The starting design was a 114-residue nanobody seated against the strands and an adjoining loop of its target, a phenylacetic acid degradation protein.

Target sequence: MKKIKQFFATEDLFARHAGIELLEVKPGWAKASMKIEPFHYNGAKTVHGGAIFTLADFTFAVASNSHGTLAMGINTSVSFVKAATKGTLYAEAGEQALNPKLASYLVQITDDNNDVVAIFQGMVYRKNQPLIPADYDALEQV

Starting nanobody: QVQLVESGGGLVQVGGSLRLSCVVSGSIEIILNLGWYRQAPGKRREMVADIFLFGSTKYAGSVKGRFTISRDNAKKTSYLQMNNVKPEDTGVYYCRLASVGSYWGQGTQVTVSS

A model of the two together, with the target as the first chain:
């Protein structure tokens, strides 16, 4: 788990640019946060759906790759159910099904009031290869 | 329609224990997050505990280590185990369902006596 957490914390440059912080990883499960900043806003001054999607998608990617096997998203959907304007958004992804080739995940996005902001569903195709390739030049991190 | 029914409230002595239950009934496709909130007279309703869809929990600092939230998805029920209760735990306890929107129970009174 520590190697996978470190890998995502350093190698997902888009999530890092969006201000997404990976909080915790367990097999088939992940939690992340995103502190809301003005650059997340759409024209109506609420958090852009794309920013919420990015948070959900990142957390989904971590949870689905947490088994160490490379897993690639093949289908996602999101429902936005509450506007967000300030504070911090939290994403929690949980595995719903795990098969040799396919796996499915639910992600919920909540705010500081523990209200549901968005519900996300994703499916991955699992490849017979490691997430972290053998030639990856990174020292084992504690 | 979605209904939340609390039970288990009542009088409890300082240092004692009480278990609250909340049953969710009605036409709801998915039960996402369940929680317990409380309100003392003249105060705002405050979060006590939340249990999220995948079993992670949050607690108010004032109850951490003393209260435990759990859920039984098959029974559509959340539980609040209240241990080592204090006078400041007195209030009306409300069950909350956070899904698409929020749903609340009618509340159950908990009174902690010396």

All structures and binding outcomes here were predicted, and none was measured. Residues are numbered sequentially along each chain, not by an antibody scheme.

In CDR1, L32 lay against target V116 and I119, and N33 hydrogen-bonded to target Q108. In CDR2, D50 and S56 hydrogen-bonded to target N114 and E92 respectively, F52 rested on target T110 and N114, and F54 covered target E92, A93, G94 and L106. In CDR3, R96 bonded to the backbone of target N113 and formed a salt bridge with target D115, while V100 met target V81.

Round 1 tried F52Y, which was expected to reduce affinity. The variant could not be placed reliably, so the starting design stayed. The added hydroxyl may have been hard to accommodate where phenylalanine had met target T110 and N114.

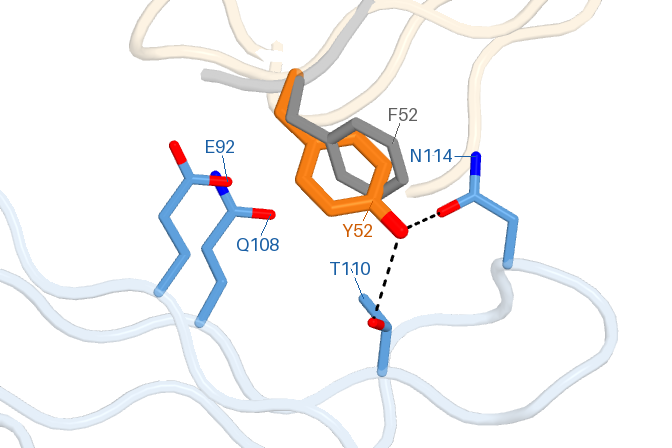
F52Y, with the old side chain in gray, the new one in orange, and target E92, Q108, T110 and N114 in blue. These views use one predicted model apiece and draw its polar contacts as dashes; only those that persist from model to model count as bonds in the text.

In round 2, S99V was expected to hurt and was dropped. This CDR3 serine had only grazed target V116. Valine might seem a natural hydrophobic partner there, but no dependable pose emerged to show what went amiss.

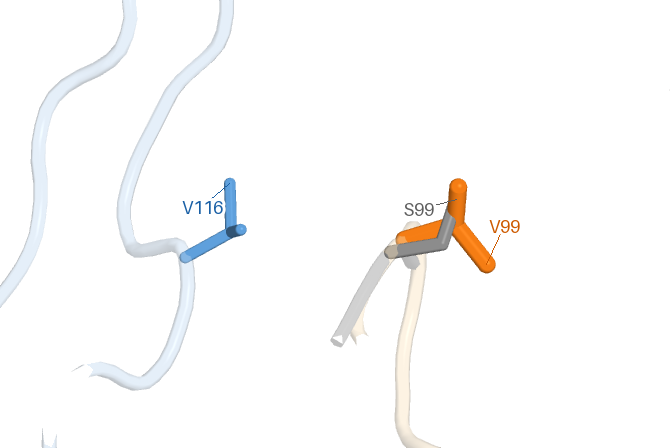
S99V beside target V116.

Next door, A98V in round 3 was also expected to lower affinity and was set aside. Alanine had made marginal contact with target N114 and V116, and the variant's placement was uncertain. There may have been too little room for a branched side chain.

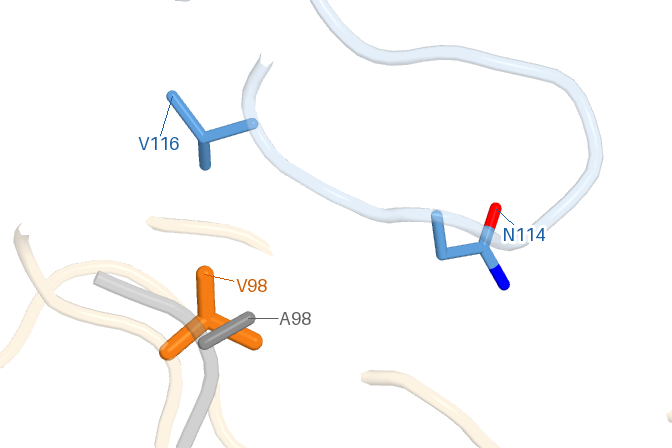
A98V with target N114 and V116.

Round 4 made L53R in CDR2, which was expected to enhance affinity and gave the new working design. Leucine had brushed target L106 and Q108, and arginine brushed only L106, so its own contacts did not explain the gain. Its neighbours shifted, which may have mattered more: F52 traded target N114 for E92 and Q108, and F54 traded target E92 for E95.

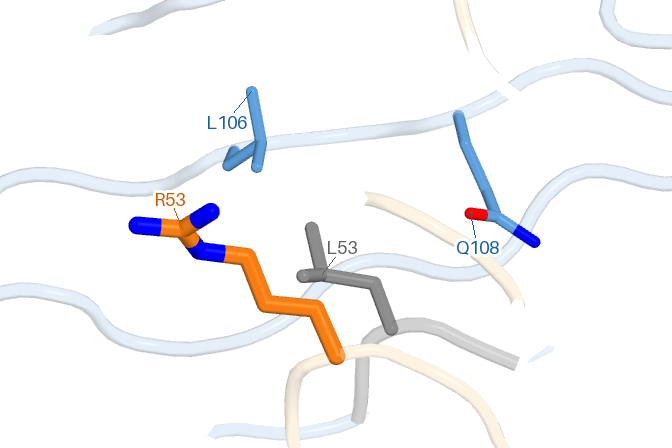
L53R near target L106 and Q108.

S56A, in round 5, was expected to reduce affinity sharply and was not kept. Serine had leaned on target W29 and hydrogen-bonded to target E92, whereas the alanine variant had no reliable pose. In this design, the hydroxyl may have helped hold CDR2 in place.

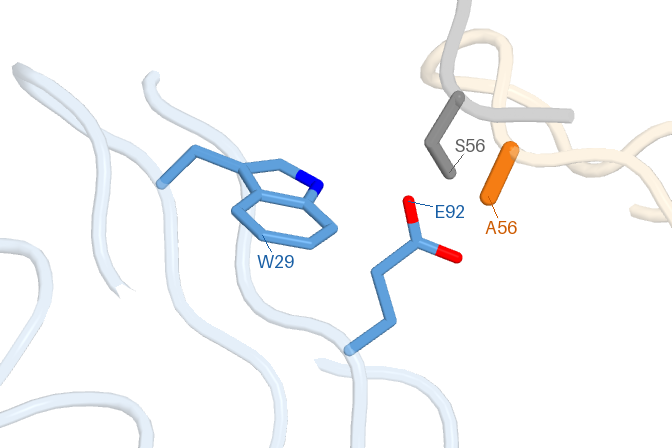
S56A with target W29 and E92.

Round 6 tested D50E, with no real change in affinity expected. The longer acid settled against target N114, which aspartate by now only skimmed. R53 gained packing with target L106, and F54 with target W29 and A93, but F52 lost target Q108 and F54 lost target E95 and Q96. These exchanges apparently cancelled out, and D50 stayed.

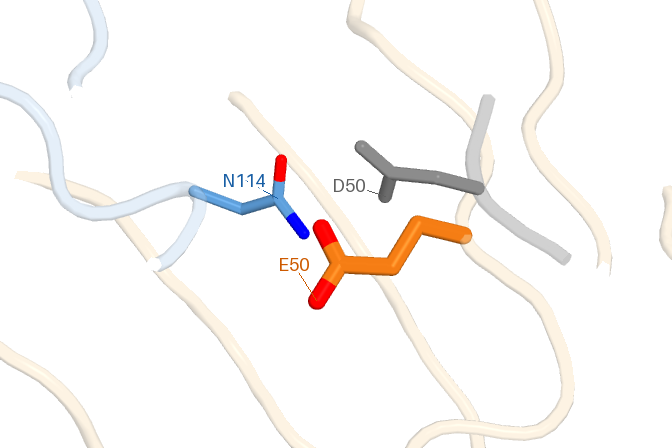
D50E beside target N114.

At the same position, D50N in round 7 was expected to help, and it joined the working design. Asparagine rested against target N114, and binder N33 gained a hydrogen bond to that residue's backbone. F52 moved from target E92 and Q108 to T110, and F54 exchanged target E95 for W29. Glutamate had also reached N114 without benefit, so a neutral amide may simply have suited this acidic target loop better.

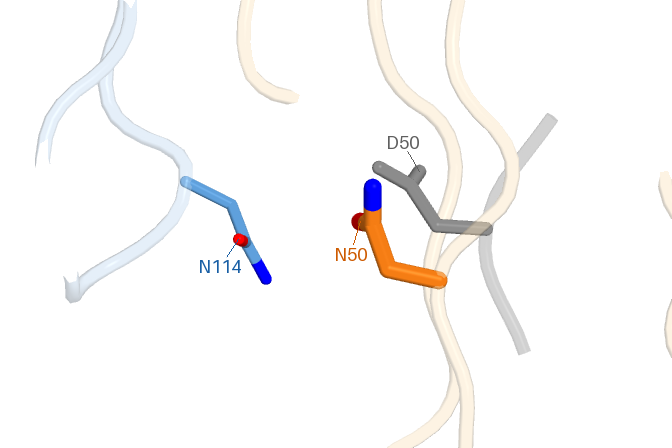
D50N beside target N114.

Round 8 combined N33I and S99I, a pair that was expected to hurt badly and was discarded. No trustworthy pose was found. Isoleucine could not reproduce the side-chain hydrogen bonds of N33 to target Q108 and the N114 backbone, and S99I added bulk near target V116 much as S99V had. Either substitution could have been responsible.

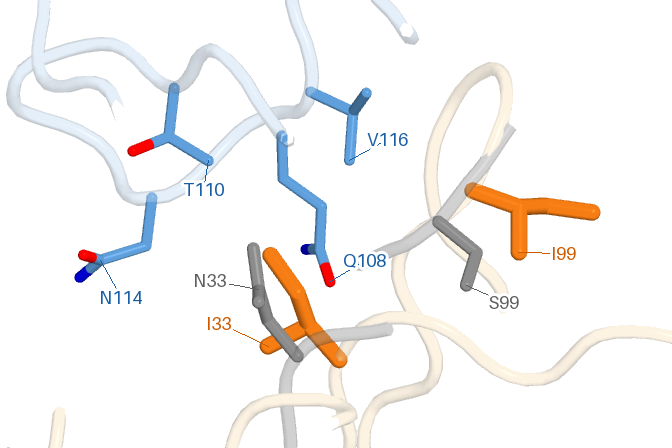
N33I and S99I with target Q108, T110, N114 and V116.

Round 9 returned to S56A, which this time was expected to leave affinity about the same. The hydroxyl's bond to target E92 disappeared, but alanine packed against that glutamate, and the backbones of A56 and F54 both bonded to it. These contacts may have made the hydroxyl dispensable in the N50 background. The working design kept serine.

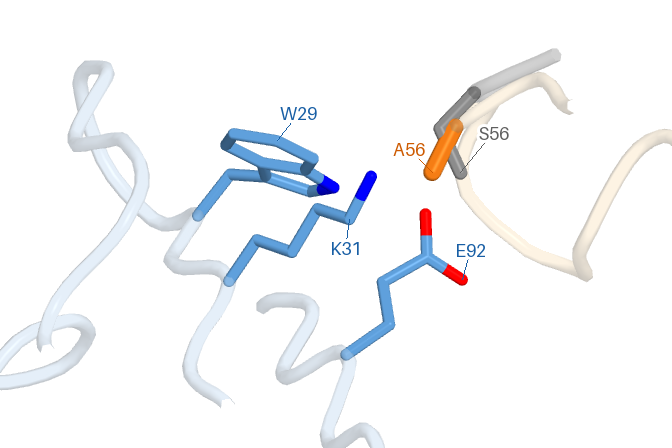
S56A among target W29, K31 and E92.

N50T, in round 10, was expected to neither help nor hurt, and asparagine remained. Threonine kept the packing with target N114 and added a hydrogen bond to it. That gain was perhaps offset as N33 lost its bond to the target N114 backbone and F52 came away from target T110.

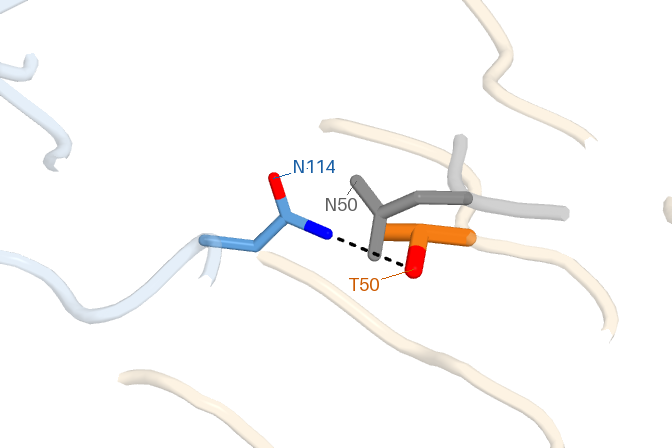
N50T next to target N114.

Round 11 paired N33L with F54L, and a large drop in affinity was expected. The variant had no convincing pose and was dropped. It removed both the amide that bonded to target Q108 and N114 and the ring that spanned target W29, E92, A93, G94 and L106, so the two effects could not be separated.

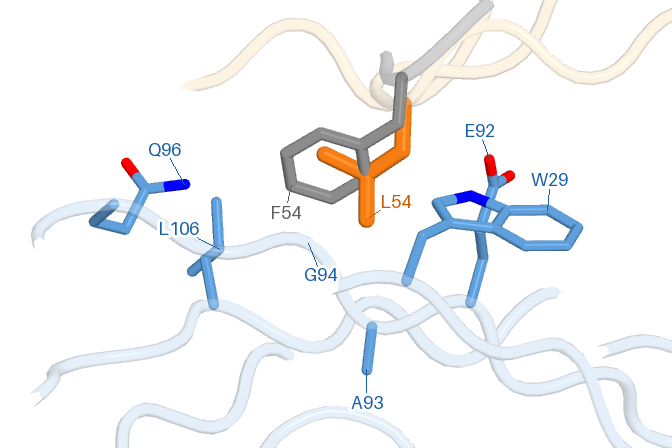
F54L laid onto the earlier design's pose, with target W29, E92, A93, G94, Q96 and L106.

In round 12, A98I was expected to reduce affinity greatly and was rejected. As with valine, the complex could not be modelled with confidence. Together the two results suggested that alanine's light contact with target N114 and V116 did not signal space to fill.

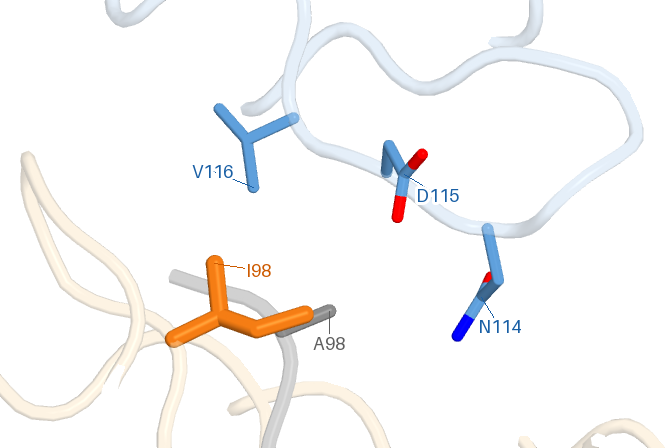
A98I near target N114, D115 and V116.

Round 13 brought F52W and S56A together; they were expected to enhance affinity, and both were carried forward. Where phenylalanine had lain on target T110, the broader tryptophan covered E92, Q108 and T110. A56 met target K31 and bonded through its backbone to target E92. New hydrogen bonds joined N33 to target T110, framework Y37 to target N114, and the R53 backbone to target E92, although F54 lost target A93. S56A alone had been neutral on the same working design, which pointed to tryptophan, by itself or in concert with alanine.

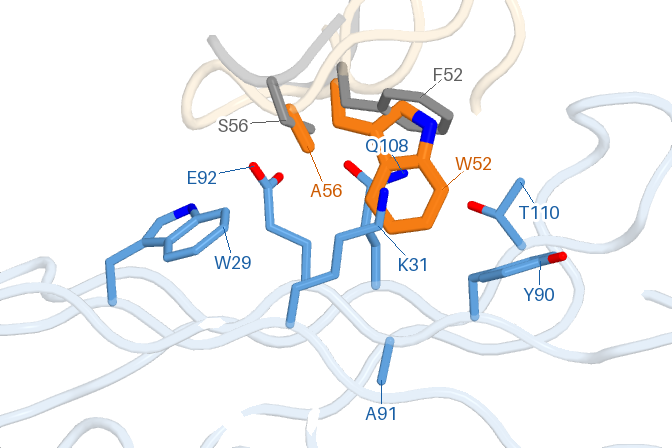
F52W and S56A with target W29, K31, Y90, A91, E92, Q108 and T110.

F54W, in round 14, was expected to hurt severely, so F54 stayed. Phenylalanine had fitted against target W29, E92, G94 and L106, with its backbone bonded to E92. The tryptophan variant yielded no reliable arrangement, possibly because its larger ring overfilled the site.

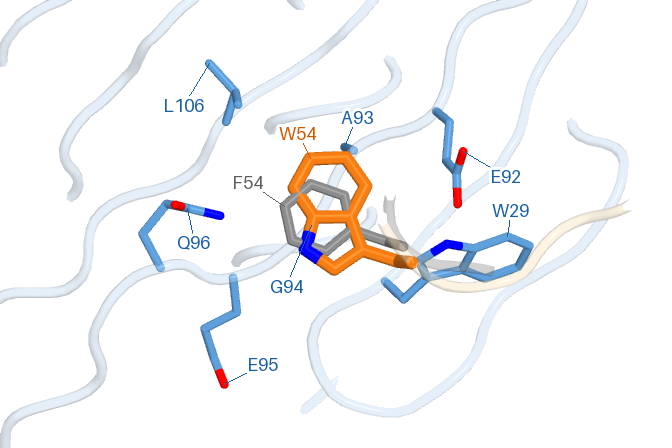
F54W with target W29, E92, A93, G94, E95, Q96 and L106.

Round 15 tried W52Y, which was expected to reduce affinity and was not adopted. Tyrosine still covered target E92, Q108 and T110, and even hydrogen-bonded to T110. However, the bonds from N33 to target T110, Y37 to target N114 and the R53 backbone to target Q108 were lost. The new bond apparently did not repay the damage around it.

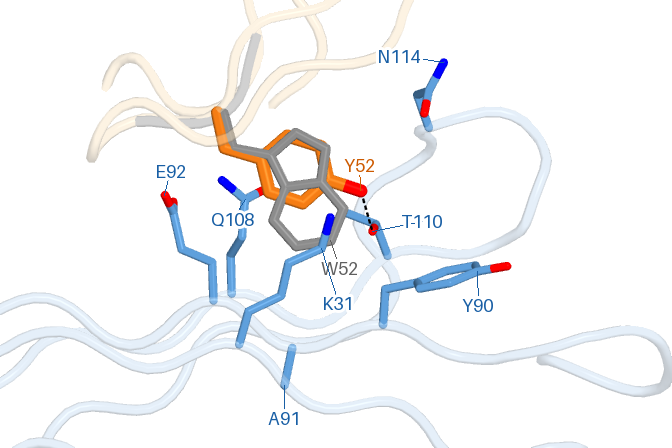
W52Y with target K31, Y90, A91, E92, Q108, T110 and N114.

The best design overall came from round 13 and carried D50N, F52W, L53R and S56A, all in CDR2. Together these were expected to enhance affinity greatly over the start, with moderate confidence in the modelled interface.

Final nanobody: QVQLVESGGGLVQVGGSLRLSCVVSGSIEIILNLGWYRQAPGKRREMVANIWRFGATKYAGSVKGRFTISRDNAKKTSYLQMNNVKPEDTGVYYCRLASVGSYWGQGTQVTVSS

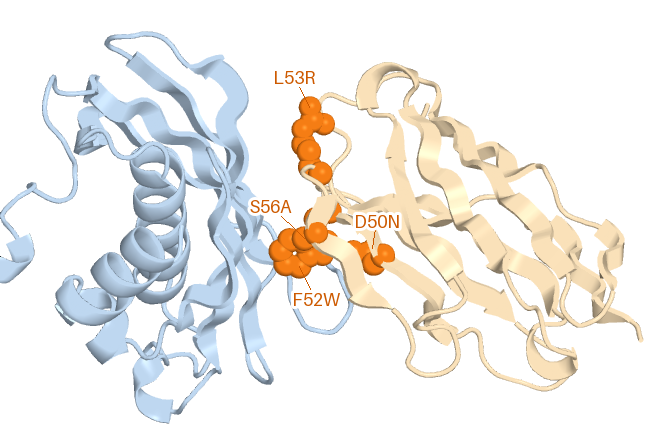
The final complex, with the target in pale blue, the binder in pale orange, and side chains that differ from the start as orange spheres.

The predictions favored a binder that laid two aromatic rings on the target's strands: tryptophan at 52 across target E92, Q108 and T110, and phenylalanine at 54 against target W29, G94 and L106. Arginine was preferred to leucine at 53, and the binder backbone from 53 to 56 bonded to target E92. Alanine at 56 was acceptable only in designs carrying N50. I30 and L32 supplied hydrophobic contact with target L106, V116 and I119.

Toward the target's loop from D112 to D115, the predictions favored polar partners: a neutral asparagine or threonine at 50, hydrogen bonds from N33, Y37 and K58, and the positive charge of R96. They disfavored tyrosine at 52, tryptophan at 54, and branched hydrophobic residues at 98 or 99. Hydrophobic replacements for N33 and leucine at 54 also looked risky, though they were tested only in paired substitutions.